# Mutations in a minibinder against UPF0102 protein DFR26_0923

The target was UPF0102 protein DFR26_0923 from Paraperlucidibaca.

Target sequence: MANTPQPLRAGSPTQHQGRYAERDACALLIAAGHTVITQNYCCRAGEIDIISLNFHGKLVFTEVRWRQSQQFGGAVATITAQKQRKLIKTAGFFLRRHPHYATFCTRFDVIAYSGSPPHWQRDWLRGAFSAF

Starting binder sequence: MKSLYERMLEELEKVGAKFAPKDPKESAAFREYFKILKDVAREFVEEGVGESPPALEFKMKRMRKAFKRLGFSDEMIEKVIEIIRRYIKEARR

Predicted complex (target, then binder):
């Protein structure tokens, strides 16, 4: 008999939805054949929501975004240049702290959610931006 | 004129349509997981062009396991694999 795990409640609907989005994104990556290395990586440069390896051994840094359903919002998956720079810097910190991965090909992904489960929309943008 | 990627997606859509359940709730879940399948298939073609045959076969074995865990039938999975192999071969031209 299989039971659906209950999410840890955070008290506010917005915090609760953000936790659901991160859990869903992690499950999505695993179902797509990624090996998750770590979640919620934090350092002085910033945070990365999910770090994983894809089927081909490429190191993937994933930013998970959620927003309440805004039917006419812009590109939900678009990350500001400032946020991109912060993610790139944080990934650099990770690679310096984990030299095993220093020569791996890397990719930055965004998984963007809008609405609420089970009705939410999900867009996975592979290679949403590059680090040069 | 249609790109290689666009042609592959059209073939995958035909496979998805053939295997899609008729029940609305099952169909909605199927379409969501089928989106994952399409993304993985694209990734395999894009990154698999440079792979040796043994390395590619090992990765295909892992993909079969992942798709089985998502609930796709063996018949459907093998049709998807056949499409991926063909498009890798075509992309190598």
């Amino acid at each position: 008999m299989a039971n659906t795990p209950q999410p840890l409640r955070a008290g506010s609907p917005t915090q609760h939805q953000g936790r659901y989005a991160e859990r869903d994104a992690c499950a999505l990556l695993i179902a797509a054949g990624h090996t998750v290395i770590t979640q919620n990586y934090c350092c002085r440069a910033g945070e990365i929501d999910i770090i994983s390896l894809n089927f081909h051994g490429k190191l993937v840094f994933t930013e998970v975004r959620w927003r309440q359903s805004q039917q006419f919002g812009g590109a939900v998956a678009t990350i500001t240049a400032q946020k991109q720079r912060k993610l790139i810097k944080t990934a650099g910190f990770f690679l310096r702290r984990h030299p095993h991965y220093a020569t791996f090909c890397t990719r930055f992904d965004v998984i963007a959610y809008s609405g609420s489960p089970p009705h939410w929309q999900r867009d996975w943008l592979r290679g949403a931006f590059s680090a040069f | 004129m249609k790109s290689l990627y666009e042609r592959m997606l059209e073939e995958l859509e035909k496979v998805g349509a053939k295997f899609a359940p008729k029940d609305p709730k099952e169909s909605a879940a199927f379409r969501e997981y089928f989106k994952i399948l399409k993304d993985v298939a694209r990734e395999f073609v894009e990154e698999g062009v440079g792979e040796s045959p043994p390395a590619l076969e090992f990765k295909m074995k892992r993909m079969r396991k992942a798709f089985k865990r998502l609930g796709f039938s063996d018949e459907m999975i093998e049709k998807v694999i056949e499409i991926i192999r063909r498009y890798i071969k075509e992309a190598r031209r």

All structures and binding changes here were computed, not measured, and reflect a model's prediction of each variant's interface.

Step 1. E51D shortened an acidic side chain in a binder loop, and L70F put an aromatic ring on helix 3. The starting design, which served as the first baseline, had no reliable docked position, so neither old residue had assignable contacts. The pair was expected to lower affinity for the target and was dropped. The variant could not be placed reliably either, leaving no contacts to explain the decline.

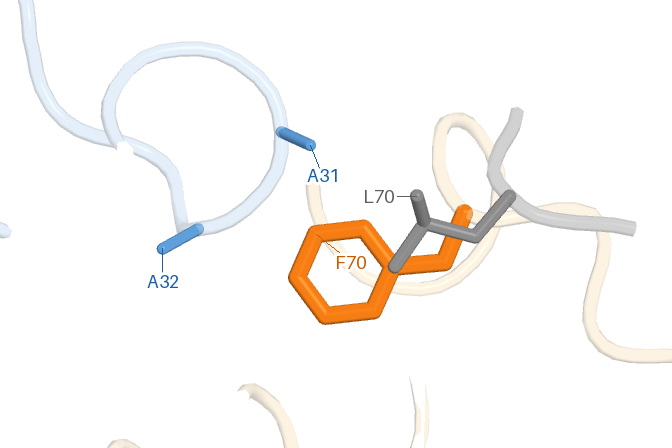
Binder mutation L70F near target Ala31 and Ala32, with the old side chain gray, the new one orange and target residues blue. The close-ups each come from a single predicted structure, whose polar contacts are dashed; a bond that most other predictions lack is treated as absent in the text.

Step 2. E47D shortened an acid on binder helix 2, and K59A cut a lysine on helix 3 back to a methyl group; again, the old contacts were unknown. Under these mutations, the predicted interface became stronger, and the variant became the baseline. It now had a defined pose. Binder Asp47 formed salt bridges with target Lys58 and Arg107, hydrogen-bonded to Asn54 and lay against His56 and Lys58, while binder Ala59 touched target Phe55 and His56. The shorter acid may have suited this basic patch, and losing the lysine may have relieved crowding or repulsion, but the effects could not be separated.

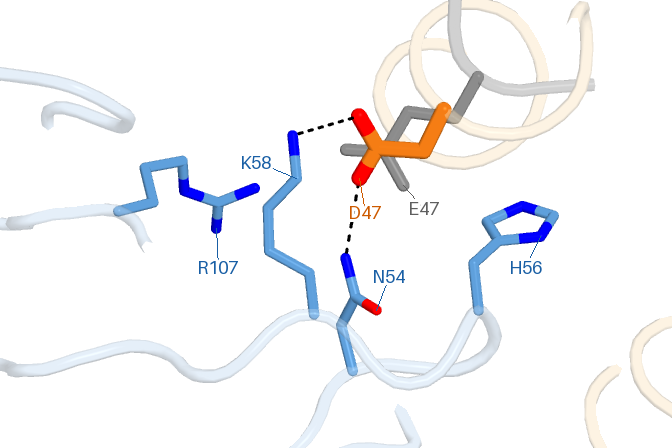
Binder mutation E47D with target Asn54, His56, Lys58 and Arg107.

Step 3. E43K and F44W changed neighbors on helix 2. Binder Glu43 had formed a salt bridge with target Arg107, hydrogen-bonded to Asn54 and touched Arg126. Binder Phe44 had rested on target Phe55 and His56, with a backbone hydrogen bond to the latter. The mutant's predicted binding was greatly diminished, and it was discarded. No dependable pose remained. A lysine facing target arginines was probably repelled, though the bulkier tryptophan may also have contributed.

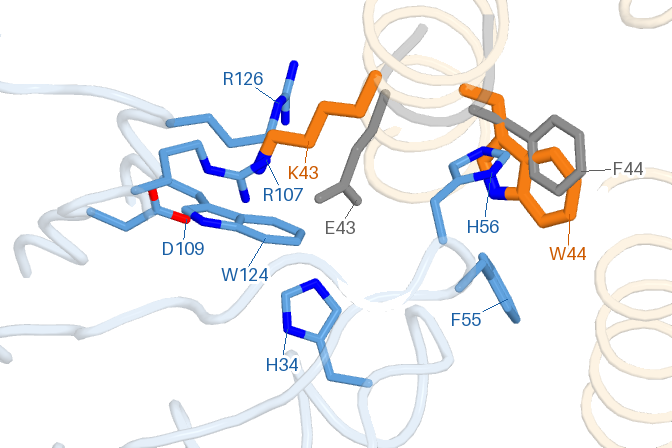
Binder mutations E43K and F44W, overlaid on the baseline pose, with target Phe55, His56, Arg107 and Arg126.

Step 4. E43R alone replaced the binder glutamate that had paired with target Arg107 and Asn54. With this mutation, engagement with the target was predicted to be severely impaired, and the baseline stood. The binder no longer docked convincingly. Changing position 43 was thus enough to disrupt the modelled interface, most likely because a salt bridge gave way to repulsion between arginines.

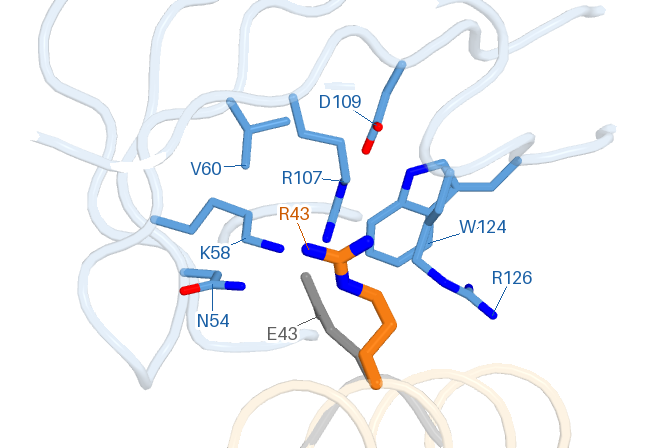
Binder mutation E43R, overlaid on the baseline pose, with target Asn54, Lys58, Arg107 and Arg126.

Step 5. F44H put a smaller, more polar ring where binder Phe44 had met target Phe55 and His56. The computed verdict was binding about unchanged from the baseline, so Phe44 stayed. Binder His44 still leaned on target Phe55 and hydrogen-bonded to His56. Elsewhere, binder Glu51 gained a hydrogen bond to target His56, while binder Ala59 lost touch with target Phe55. Keeping some packing against that target ring was apparently sufficient at position 44.

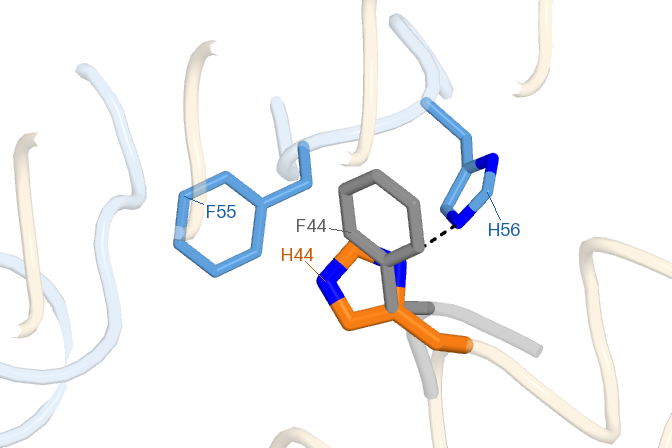
Binder mutation F44H with target Phe55 and His56.

Step 6. D39N neutralized a helix 2 aspartate that had touched target Trp124 and paired with Arg126, and D47E restored the longer acid beside target Lys58 and Arg107. With both made, the binder was predicted to bind far worse, and neither was kept. Its position on the target became uncertain. A lost salt bridge at binder position 39 and a displaced carboxylate at 47 were both plausible causes.

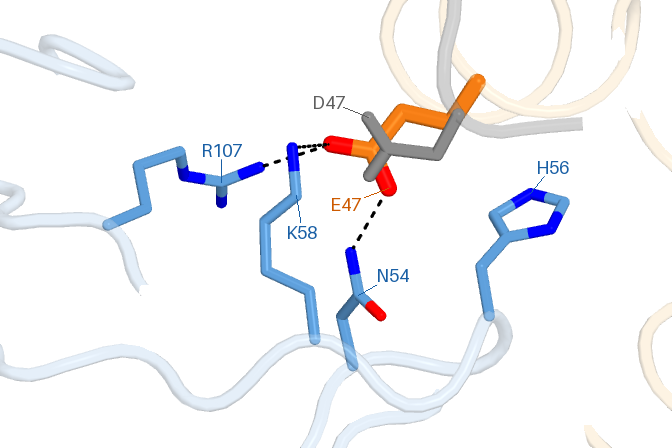
Binder mutation D47E with target Asn54, His56, Lys58 and Arg107.

Step 7. D39P and E43R replaced the helix 2 acids that had paired with target Arg126 and Arg107, respectively. These mutations were expected to lower affinity sharply and were set aside. No trustworthy pose emerged. Proline lacks the backbone amide hydrogen that helps hold a helix together, but E43R had caused a large decline alone, so any added cost was hidden.

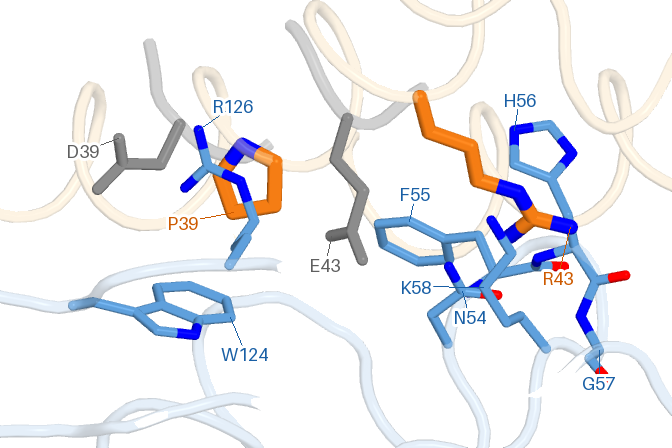
Binder mutations D39P and E43R, overlaid on the baseline pose, with target Asn54, Lys58, Trp124 and Arg126.

Step 8. E43Q exchanged the binder acid facing target Arg107 for an amide, and E51L put leucine at a loop position that had touched target His56. Under this pair, the modelled interface became much weaker, and the baseline was retained. The variant had no settled binding mode. Glutamine keeps roughly the shape of glutamate and can hydrogen-bond, which suggested that the charge itself mattered, although the leucine could have shared the blame.

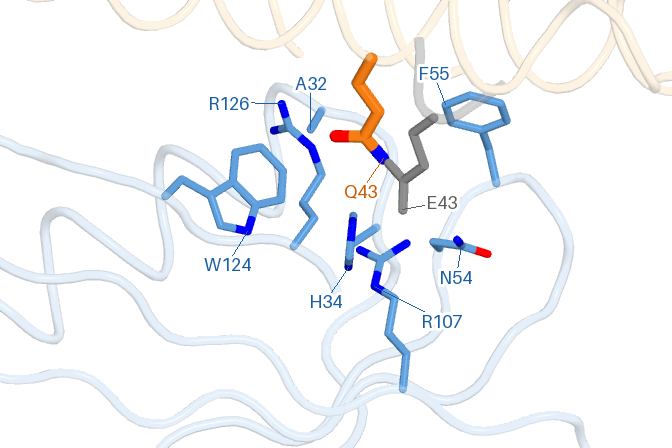
Binder mutation E43Q with target His34, Asn54, Arg107 and Arg126.

Step 9. R62V placed a short, branched residue on helix 3, where binder Arg62 had lain against target Phe55 and hydrogen-bonded to its backbone. Predicted binding was diminished in this mutant, which was not carried forward. Its contacts could not be assigned with confidence. Valine probably lacked the reach of a long, flexible side chain; it also removed a positive charge and is less suited to a helix.

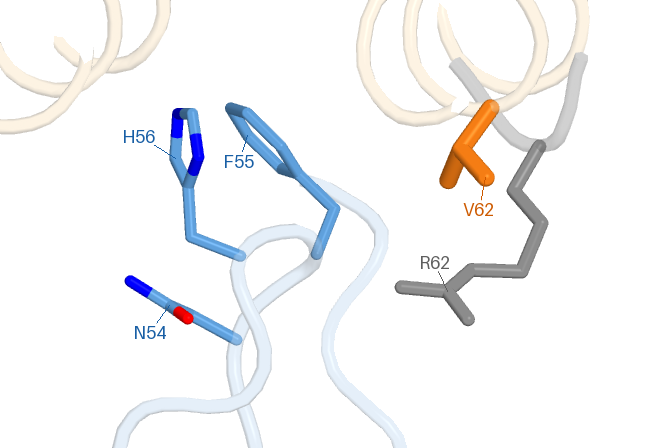
Binder mutation R62V with target Asn54, Phe55 and His56.

Step 10. I36V trimmed a helix 2 residue that had nestled against Leu28, Ala31 and Ala32 on a target helix. A66N put a polar amide on binder helix 3, where alanine had touched target Phe55. When the binder took on both, its predicted engagement was badly impaired, and both were rejected. The docking became unreliable. Valine may have left a gap in the hydrophobic packing, and asparagine may have been costly to bury beside an aromatic ring, but neither was tested alone.

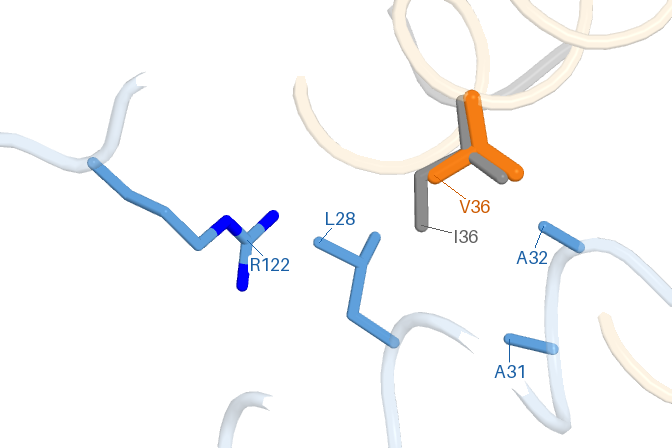
Binder mutation I36V, overlaid on the baseline pose, with target Leu28, Ala31, Ala32 and Arg122.

Step 11. D47S removed the binder carboxylate that had bridged target Lys58 and Arg107, and A59S added a hydroxyl where alanine had met target Phe55 and His56. The prediction was for weaker binding than the baseline, which stayed in place. No clear pose survived. Serine cannot form salt bridges, making position 47 a likely source of the loss, though added polarity at 59 could also have mattered.

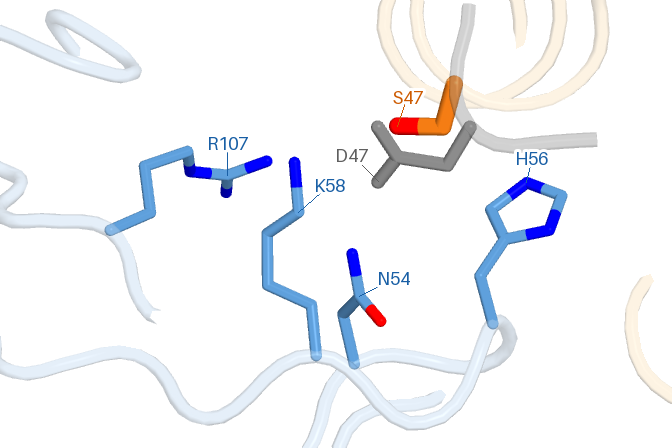
Binder mutation D47S with target Asn54, His56, Lys58 and Arg107.

Step 12. D39N by itself changed the binder aspartate beside target Trp124 and Arg126. With this mutation made, the binder was expected to bind worse, so Asp39 was kept. The variant could not be docked with confidence. Because asparagine is nearly the same size, the result pointed to the lost attraction to target Arg126. The decline was milder than in step 6, suggesting that D47E had carried a cost of its own there.

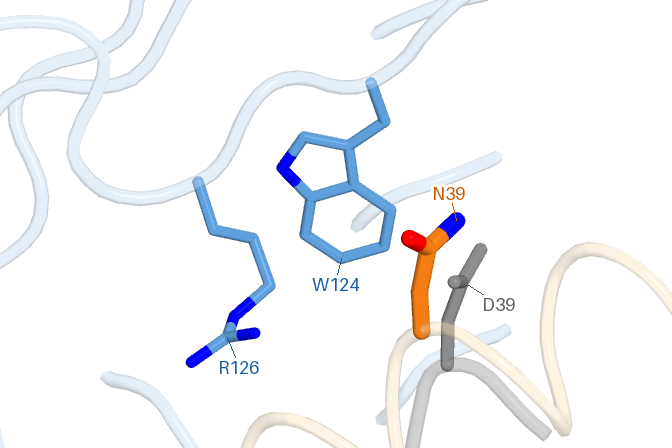
Binder mutation D39N with target Trp124 and Arg126.

Step 13. E32D shortened a helix 2 residue that had made no consistent contact with the target, while E43Q again neutralized the partner of target Arg107. Together they were expected to reduce affinity, and neither was adopted. The pose was again uncertain. Losing the salt bridge at binder position 43 was the simplest explanation, although the contacts did not show why the drop was smaller than in step 8.

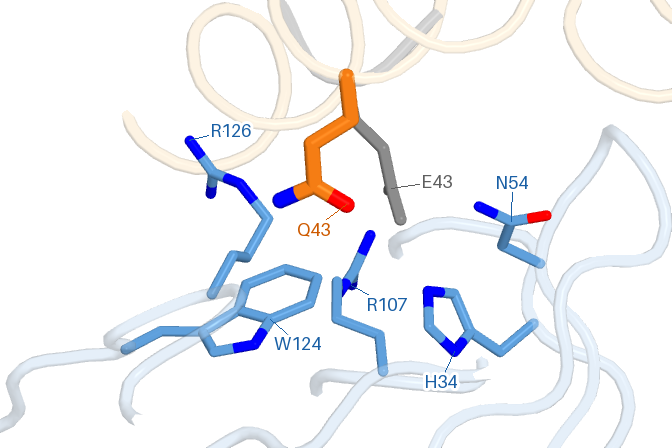
Binder mutation E43Q, overlaid on the baseline pose, with target His34, Asn54, Arg107, Trp124 and Arg126.

Step 14. A66I enlarged the helix 3 alanine that had touched only Phe55 on the target. Under A66I, the computed interface became stronger, and this variant became the baseline. Binder Ile66 kept target Phe55 and also reached Ala32 and Gly33. Meanwhile, binder Ala59 and Met63 lost contact with target Phe55, and binder Glu51 with target His56. The larger nonpolar side chain seemed to fill the space beside the target helix well enough to outweigh those losses.

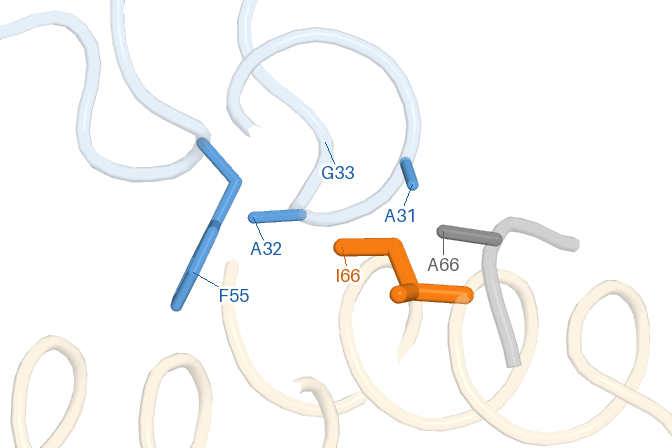
Binder mutation A66I with target Ala31, Ala32, Gly33 and Phe55.

Step 15. D39E lengthened the binder acid beside target Trp124 and Arg126, and F44I replaced the ring that had rested on target Phe55 and His56. The mutant's predicted binding was essentially preserved, and the baseline did not change. Binder Glu39 kept the contact with target Trp124 and the salt bridge to Arg126, adding packing and a backbone hydrogen bond with that arginine. Binder Ile44 touched only target Phe55. Binder Glu43 also reached that ring, and binder Asp47 gained a hydrogen bond to target His56. Either both mutations were tolerated, or a gain at one offset a loss at the other.

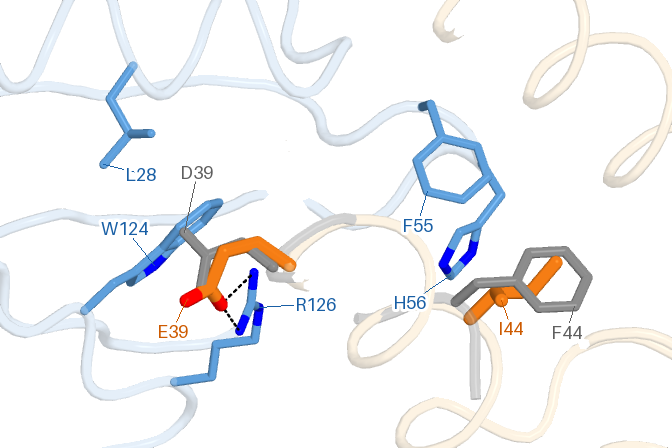
Binder mutations D39E and F44I with target Leu28, Phe55, His56, Trp124 and Arg126.

Step 16. R42M replaced a helix 2 arginine that had sat against target Arg126, and R62K replaced the helix 3 arginine that had contacted target Phe55 and hydrogen-bonded to its backbone. When the binder took on both, its predicted engagement was greatly enhanced, making this the new baseline. Binder Met42 only grazed target Arg126, binder Lys62 stayed against target Phe55 without the hydrogen bond, and binder Glu43 gained packing against target Arg107. Removing a positive charge beside target Arg126 probably relieved repulsion, though neither mutation was isolated. The hydrogen bond from binder Arg62 appeared dispensable in this setting.

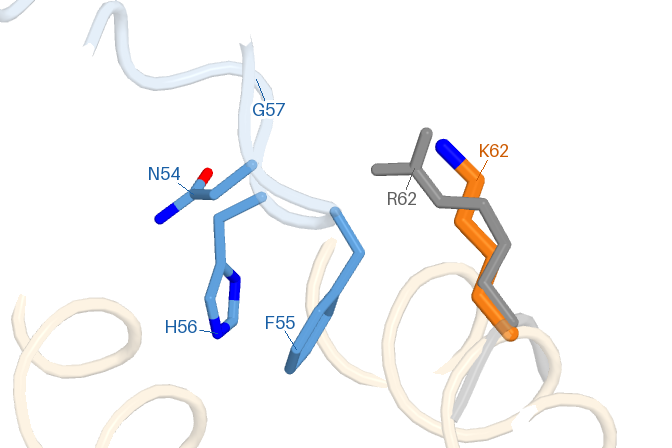
Binder mutation R62K with target Asn54, Phe55, His56 and Gly57.

The best design overall came from step 16 and carried R42M, E47D, K59A, R62K and A66I. It had a confidently modelled interface and was predicted to bind far better than the start.

Final binder sequence: MKSLYERMLEELEKVGAKFAPKDPKESAAFREYFKILKDVAMEFVEDGVGESPPALEFAMKKMRKIFKRLGFSDEMIEKVIEIIRRYIKEARR

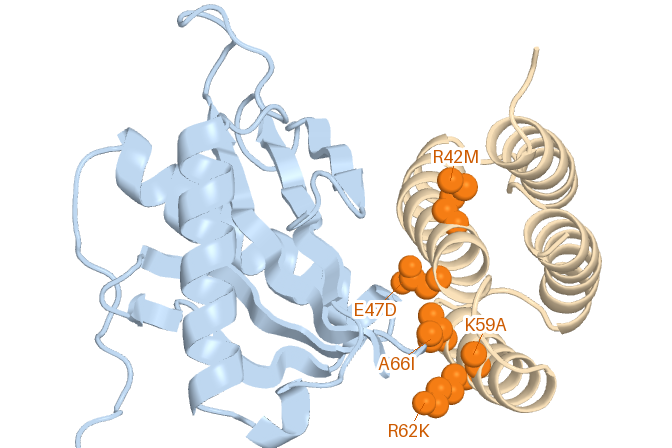
The whole final complex, with the target pale blue, the binder pale orange and side chains that differ from the start as orange spheres.

Taken together, the predictions favored an acidic face on binder helix 2 opposite the target's basic strands. Binder Asp39 and Glu46 paired with target Arg126, binder Glu43 paired with target Arg107 and hydrogen-bonded to His34 and Asn54, and binder Asp47 bridged target Lys58 and Arg107. Glutamate was favored at 43 and aspartate appeared preferable at 47, while 39 seemed to accept either acid. Position 46 was never varied.

Beside these charges, the predictions favored nonpolar packing. Binder Ile36 and Val40 met the target helix around Ala32, while binder Val40, Phe44, Lys62 and Ile66 surrounded target Phe55. Isoleucine outperformed alanine at binder position 66, position 62 seemed to need a long side chain, and 44 tolerated histidine and, alongside D39E, isoleucine. The predictions argued against neutralizing the acids at 39, 43 and 47, and especially against a positive charge at 43. More tentatively, since the evidence came from paired mutations, they also disfavored a positive charge at 42, a smaller side chain at 36 and a polar one at 66.